# Recognition of a cyanobacterial DUF1822 protein by a nanobody

The target was a DUF1822 family protein from Cyanophyceae. Its site combined β-strands bearing nonpolar and polar side chains with a neighboring, largely polar loop.

Target sequence: MKLIFSVRTDPQPSEPTVKRAKLFDVEFQLGRQPAVLLMAITPETEQKVGVLVQLHPANGETYLPTNFQLSLLTETGEILQTVQSRSQDNYIQLKRFRGLVGERFNLQLRLGSTSIKESFTI

Starting nanobody: EVQLVESGGGLVQAGGSLRLFCAASGFTSDDKISAWLRQAPGKRREWVALIISDEFTFYADSVKDRFTISRDNAKNTVSLQMNSLKPEDTAIYFCARQYSEYRILWGQGTQVTVSS

Computed backbone of the complex, before any changes:
């Protein structure tokens, strides 16, 4: 599954806009395990955005499976961050990161021997 | 005891407004993330509004410019002002608030019904 999103790129040079941030939630399957990826995008400057990425259980479940990994990768596949669920975690979250408009990054999701990698463009 | 109590739901005509409230008690950790989600019959639960550290608010496109999330730290409450309500906003609305690292508490939900 690929998720494409963009940040508004036409800010007026006046009052701070009411933080025109976007919130996306996308349900996906990792093998037989459904889950929800939540992304929140904050414009910080005309060229930079802040990005928050969370992994949540699917509808009807309270907790993530134990050892569900969420990793941020560079475009070339180097791991920048990894977070892993523990017993009774309701969600996990990457440390908030920044990107430039047009920059690409990868997220990797892993549970047991099953993984997926998805590319995103800011 | 740690609790979330939601209130303010009900029946309203299309074009009307409601304000939901979510009161928390028993928390001793910082509350950095609070959110409102909703679930309509036969649909998955969706995230509609998120507030982080009182600096940033985030809205799903379906409710942007109509809903406003806010937090009152002195009263330990989070609210959702819902204006220009539409029948498709009919759902059970759930409050979610960060309890500790990677732990979120959920309210029991409050019904919002928007008649046409």
């Amino acid at each position: 599954m690929k998720l494409i999103f963009s940040v508004r790129t036409d800010p007026q040079p006046s009052e701070p806009t009411v933080k025109r941030a976007k919130l996306f939630d996308v349900e996906f399957q990792l093998g037989r395990q459904p889950a929800v990826l939540l992304m929140a995008i904050t414009p910080e400057t005309e060229q930079k955005v802040g990005v928050l990425v969370q992994l949540h259980p699917a509808n009807g479940e309270t907790y993530l499976p134990t050892n569900f990994q969420l990793s941020l990768l560079t475009e070339t596949g180097e791991i920048l961050q990894t977070v892993q669920s523990r017993s009774q975690d309701n969600y996990i979250q990457l440390k908030r990161f920044r990107g430039l408009v047009g920059e690409r990054f990868n997220l990797q999701l892993r549970l047991g021997s099953t993984s997926i990698k998805e590319s995103f463009t800011i | 005891e740690v609790q979330l109590v939601e209130s303010g739901g009900g029946l309203v005509q299309a074009g009307g407004s409601l304000r939901l409230f979510c009161a928390a008690s028993g928390f001793t950790s910082d509350d950095k993330i609070s959110a409102w989600l909703r679930q309509a019959p036969g649909k998955r639960r969706e995230w509609v509004a998120l507030i982080i550290s009182d600096e940033f608010t985030f809205y799903a496109d379906s409710v942007k410019d109509r809903f406003t999330i806010s937090r009152d730290n002195a009263k330990n409450t989070v609210s959702l002002q819902m204006n220009s309500l539409k029948p498709e906003d009919t759902a059970i609305y759930f409050c979610a608030r960060q309890y500790s690292e990677y732990r979120i508490l959920w309210g029991q939900g409050t019904q919002v019904t928007v008649s046409s």

All structures and outcomes were computed, and none was tested by experiment. Numbering is sequential along each chain and follows no antibody scheme.

In the starting model, which served as the first lead, binder framework residue R44 formed a salt bridge with target D25, while binder W47 lay against target D25, L38 and H56. CDR2 met target A21, L23, A40 and T42, and CDR3 ran along the target stretch from V83 to Q93.

## 1. L50Y+F58V

L50Y+F58V was predicted to diminish binding sharply. In CDR2, L50 had rested on target L23, and F58 had covered target A21, L23 and A40. The candidate could not be placed reliably. Crowding at position 50 or loss of the ring at 58 could each have spoiled this nonpolar fit.

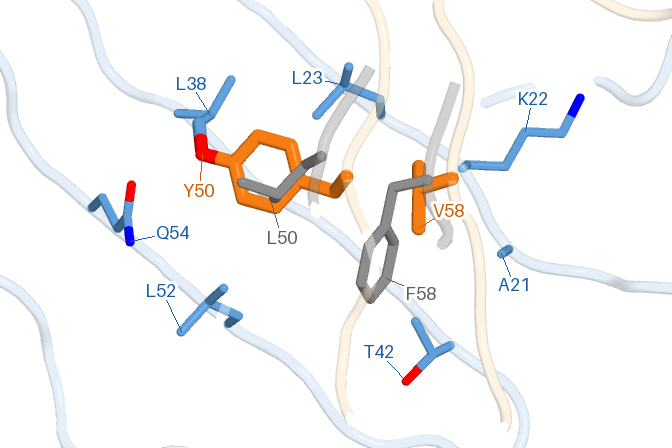
L50Y and F58V near target A21, L23 and L38, with old side chains gray, new ones orange and target residues blue. The close-ups each come from a single predicted structure, whose polar contacts are dashed; the discussion ignores those that don't recur across predictions.

## 2. E55D+F58L

With E55D+F58L, predicted binding diminished greatly. Binder E55 had made no consistent contact, so suspicion fell on F58L, which kept a nonpolar side chain but gave up a flat aromatic face. The modelled complex was too uncertain to confirm this.

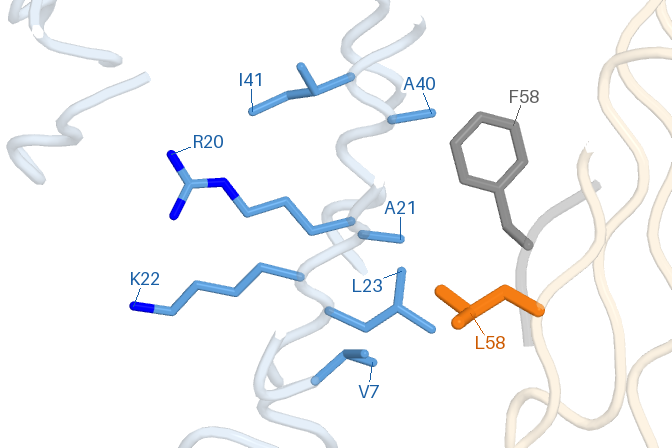
F58L beside target A21, L23 and A40.

## 3. F58L+E101L

F58L+E101L was also expected to diminish binding severely. The backbone of binder E101 had hydrogen-bonded to target R86, and no dependable arrangement emerged for the candidate. A second loss involving F58L strengthened the case for phenylalanine without isolating it.

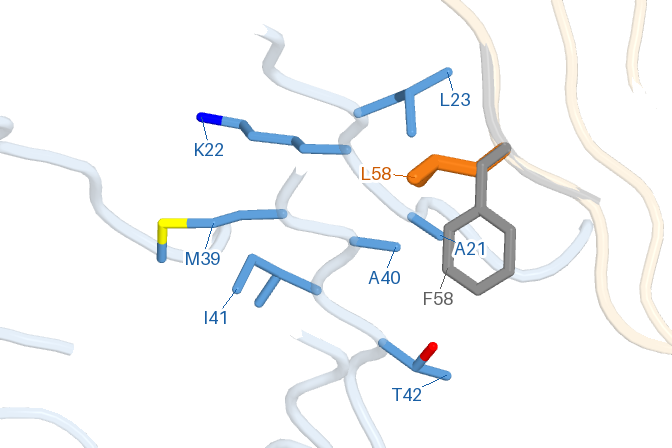
F58L laid onto the earlier pose, near target A21, L23 and A40.

## 4. F56I+Q98R

The pair F56I+Q98R greatly diminished computed binding. Binder F56 had leaned on target T42, while binder Q98 only grazed target Y91. With the new placement unresolved, the cost of removing a ring could not be separated from that of adding a charge.

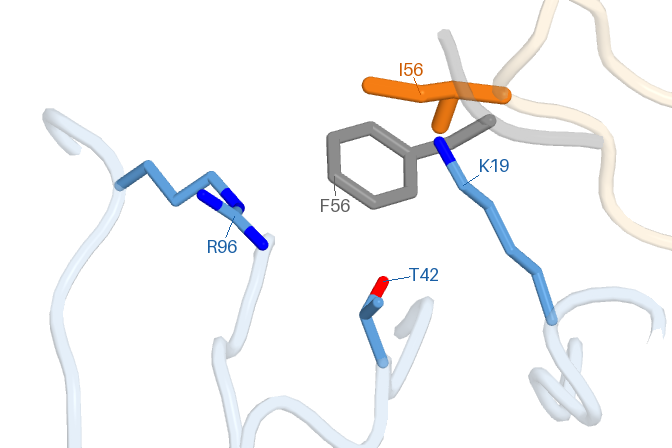
F56I laid onto the earlier pose, with target K19, T42 and R96.

## 5. I52V+I104M

I52V+I104M was predicted to boost binding and became the current lead. Binder V52, like isoleucine, scarcely reached target L52. In CDR3, M104 retained the backbone hydrogen bond to target N90 and the packing against target Y91. These unchanged contacts did not explain the gain.

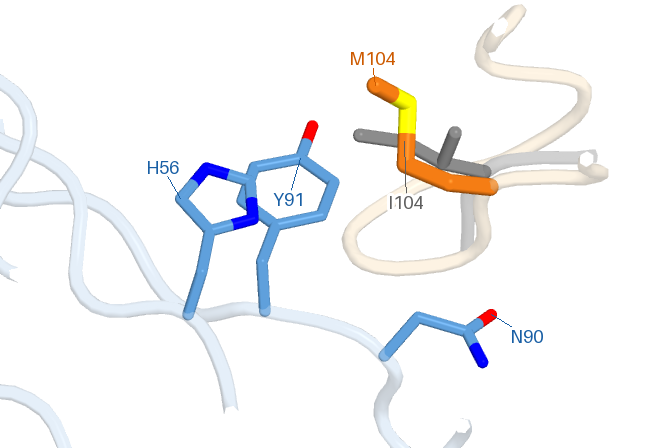
I104M beside target H56, N90 and Y91.

## 6. Y102K+M104Q

For Y102K+M104Q, the prediction was greatly diminished binding. Binder Y102 had nestled among target V83, D89, Y91 and I92, hydrogen-bonding to the target backbone at N90 and Q93, and binder M104 had covered target Y91. The candidate found no convincing position, perhaps because both packing residues became flexible and polar at once.

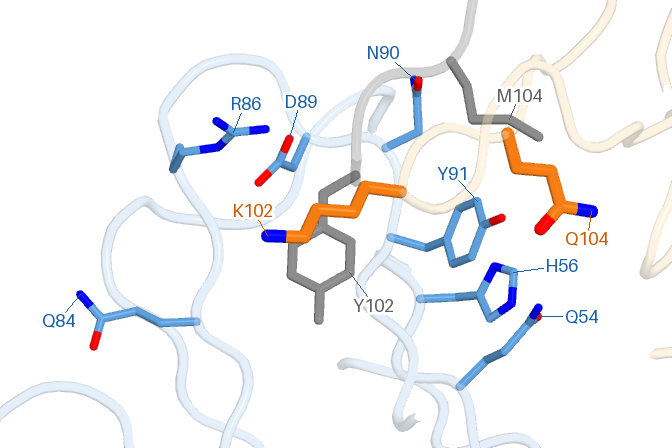
Y102K and M104Q near target D89, N90 and Y91.

## 7. F56R+Y59W

Modelled binding diminished steeply with F56R+Y59W. In the current lead, F56 lay on target T42 and Y59 paired its backbone with that of target L23. The new contacts could not be trusted, though putting a charge in place of a packed ring was a plausible liability.

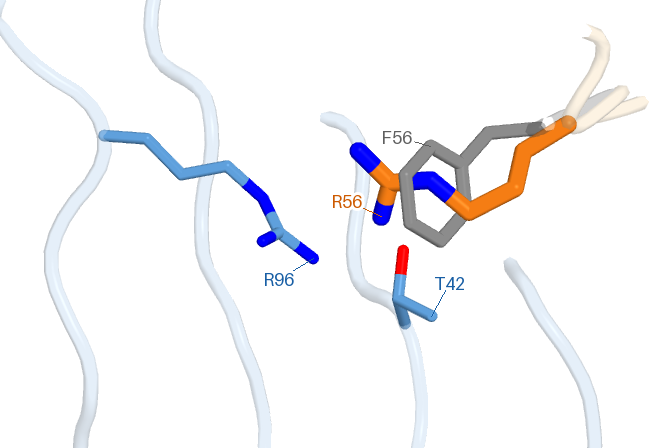
F56R laid onto the earlier pose, with target T42 and R96.

## 8. L50I+R103L

L50I+R103L was predicted to diminish binding. Binder I50 still met target L23 and also reached target L38. Binder R103 had formed a salt bridge with target D89 and a hydrogen bond to the backbone of target Q88, although it sat near the like charge of target R86. Its replacement merely brushed target N90 and Y91. The lost polar bonds or the altered branching at position 50 may have outweighed a new backbone bond from binder S100 to target Y91.

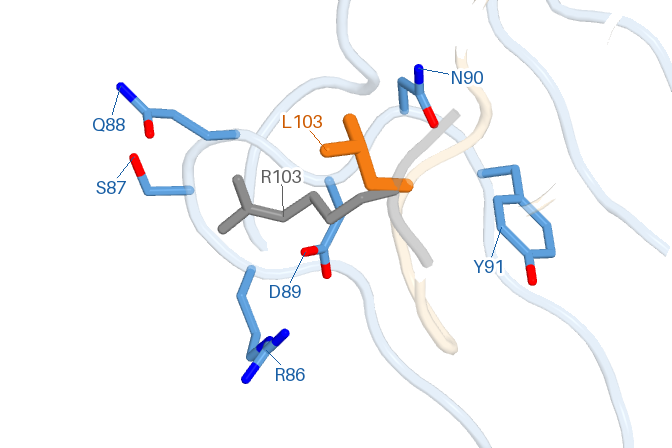
R103L beside target R86, Q88 and D89.

## 9. I33Q+R103Y

Introducing I33Q+R103Y diminished predicted binding. In CDR1, where I33 had made only glancing contact, Q33 packed against target L52 and hydrogen-bonded to target Q54 and Q93. Binder Y103 traded the salt bridge for packing on target V83, R86 and I92 and a bond to the backbone of target Q84. The nanobody sat differently, so these contacts belonged to another, apparently less favorable, arrangement.

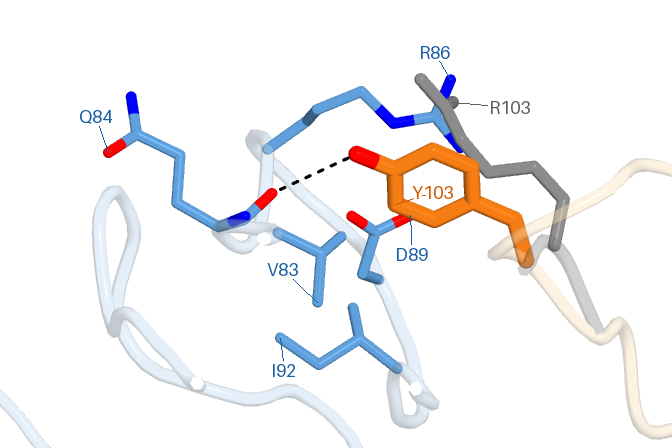
R103Y near target V83, R86 and I92, with the old binder laid onto the new pose.

## 10. F58W+Y59R

F58W+Y59R was expected to diminish binding greatly. Binder F58 had spanned target A21, K22, L23, A40 and I41, of which tryptophan kept only L23. Binder R59 lost the backbone pairing and brought positive charge near target R20. The nanobody shifted, gaining some packing elsewhere but parting its W47 from target D25. Excess bulk and repulsion may both have contributed.

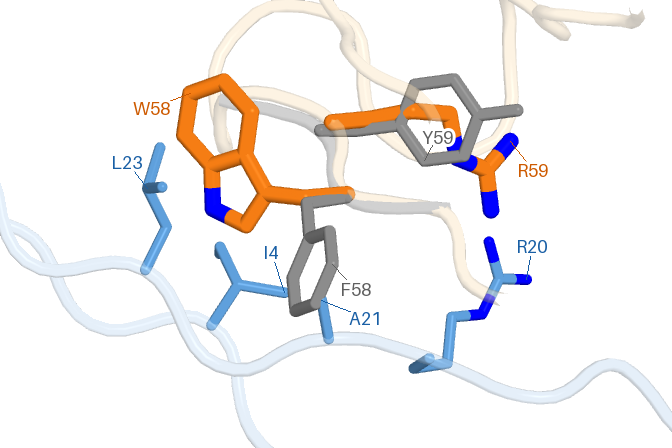
F58W and Y59R near target R20, A21 and L23, with the old binder laid onto the new pose.

## 11. Y59W+M104F

Computed binding diminished with Y59W+M104F. Binder W59 kept the backbone bond to target L23, added another to target A21 and lay against target R20. Binder F104 preserved methionine's contacts and extended to target H56. The richer contacts left the decline unexplained.

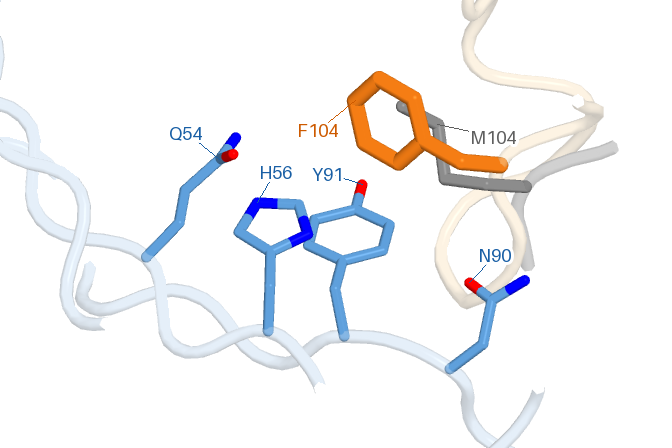
M104F beside target H56, N90 and Y91.

## 12. Y102K+R103L

Y102K+R103L was predicted to boost binding, and both mutations entered the current lead. Binder K102 still packed against target D89 and I92, paired its backbone with target Y91 as well as N90, and hydrogen-bonded to the backbone of target Q84, despite lying near the positive target R86. Binder L103 gave up the salt bridge and settled on target N90.

Each mutation had appeared in a poorer candidate with another partner. Those partners may have been at fault, or moving the positive charge from position 103 to 102 may have required both changes.

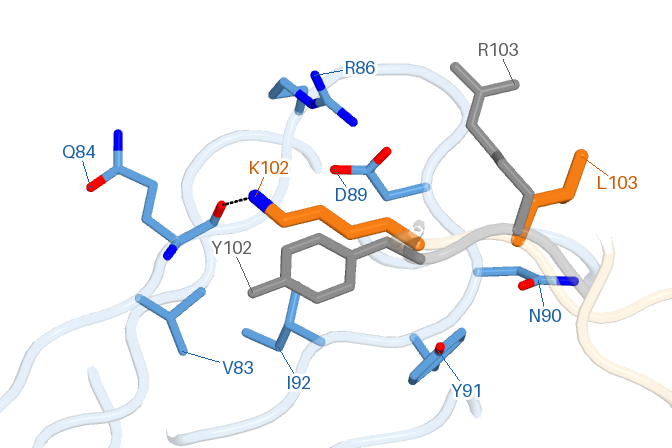
Y102K and R103L among target Q84, R86, D89, N90 and I92.

## 13. V52I+M104Y

V52I+M104Y boosted predicted binding further and was carried forward. The restored binder I52 remained at the fringe of target L52. Binder Y104 kept the contacts with target N90 and Y91, added packing against target Q54 and H56, and hydrogen-bonded to that glutamine. A ring with a polar tip seemed well suited to this mixed surface, making tyrosine the likelier contributor, although hydrogen bonds elsewhere were also gained and lost.

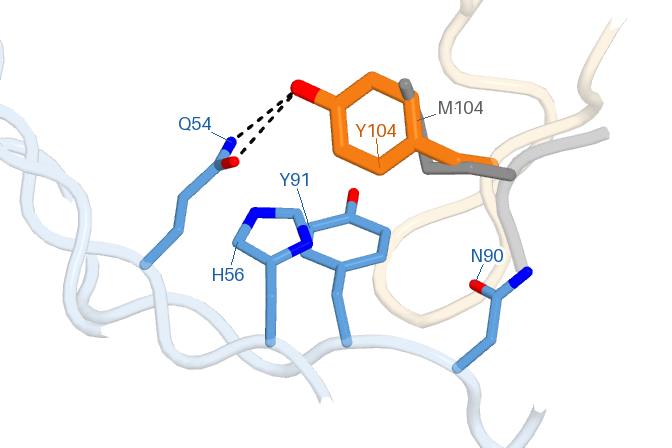
M104Y among target Q54, H56, N90 and Y91.

## 14. L103R+Y104M

The reversions L103R+Y104M were predicted to diminish binding sharply. Binder M104 held target N90 and Y91 but lost target Q54 and H56. Binder R103, like the leucine in the current lead, only skimmed the surface, and its former salt bridge did not return. This supported a role for tyrosine, though adjacent positive charges at binder positions 102 and 103 may also have hurt.

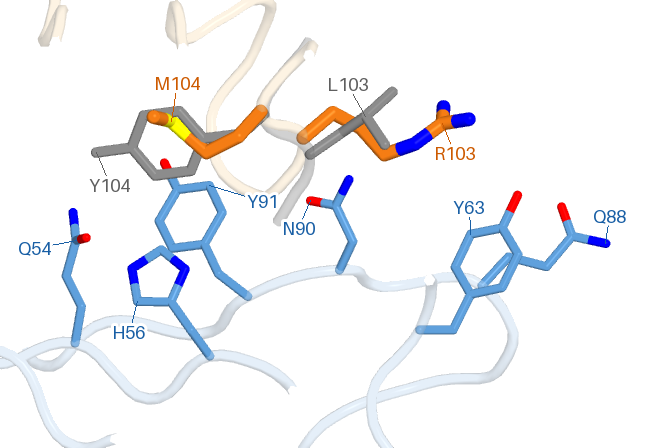
L103R and Y104M near target Q54, H56, Q88 and Y91.

## 15. L50F+I52W

With L50F+I52W, expected binding diminished severely. Binder L50 had contacted target L23, and binder I52 had lightly touched target L52. No credible placement was found with the two rings, suggesting too little room between CDR2 and the target strands.

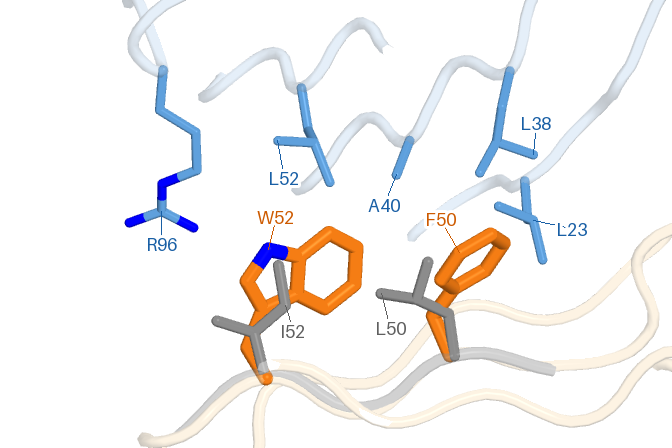
L50F and I52W laid onto the earlier pose, near target L23, L38 and L52.

## 16. T57L+Y104H

T57L+Y104H greatly diminished modelled binding. The nanobody took a different position, in which its L57 met target P16 and paired backbones with target K19, whereas threonine had only grazed target A21. Binder H104 lost tyrosine's network, keeping just a faint contact with target Y91. Either mutation could have driven the rearrangement.

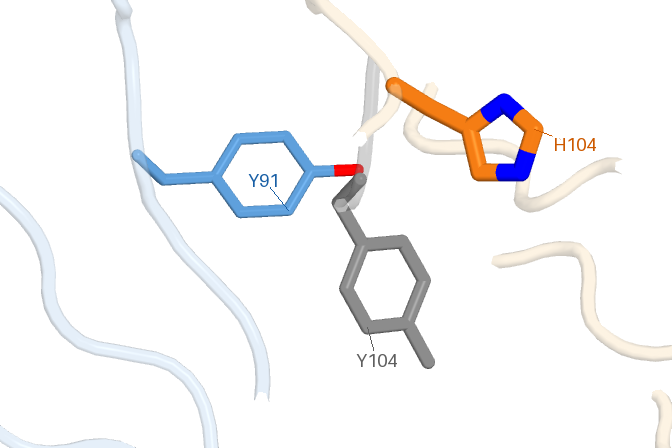
Y104H beside target Y91, with the old binder laid onto the new pose.

## 17. L50V+Y59P

L50V+Y59P was predicted to diminish binding greatly. Binder V50 still rested on target L23, but binder P59 lost the backbone bond to that residue, and binder F58 lost touch with target I41. Proline lacks an amide hydrogen and constrains the chain, which probably disrupted the pairing.

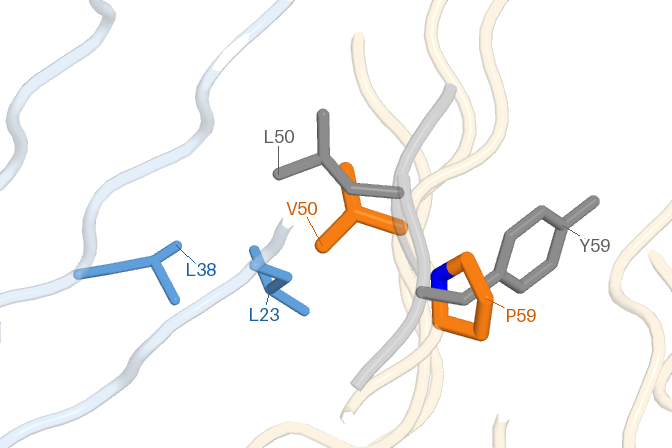
L50V and Y59P near target L23 and L38.

## What the predictions favored

Candidate 13 was the best design, with predicted binding far above that of the start. It carried Y102K+R103L+I104Y, position 52 having returned to isoleucine.

Final nanobody: EVQLVESGGGLVQAGGSLRLFCAASGFTSDDKISAWLRQAPGKRREWVALIISDEFTFYADSVKDRFTISRDNAKNTVSLQMNSLKPEDTAIYFCARQYSEKLYLWGQGTQVTVSS

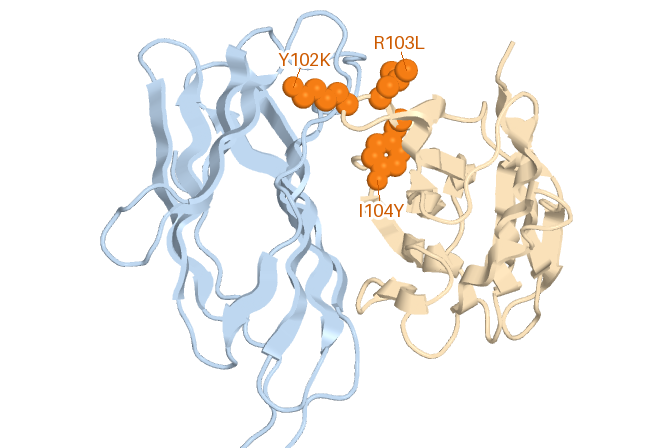
The final complex, with the target pale blue, the binder pale orange and the side chains of Y102K, R103L and I104Y as orange spheres.

In CDR3, the predictions favored tyrosine at 104, spanning target Q54, H56 and Y91. They also favored lysine at 102 together with leucine at 103, with backbone bonds to target N90 and Y91 holding the loop in place.

Along the target strands, they favored the binder's original residues: leucine at 50 against target L23, phenylalanines at 56 and 58 over target T42 and the A21, L23 and A40 patch, and tyrosine at 59 with its backbone free to pair. The positive R44 and aromatic W47 of the framework engaged the region around target D25, but were never varied.

Because mutations came in pairs, these preferences remain inferences. The predictions argued against rings at binder positions 50 and 52, replacing either phenylalanine, proline or arginine at 59, and glutamine or histidine at 104. They also disfavored new contacts gained at the price of moving the nanobody from its modelled position.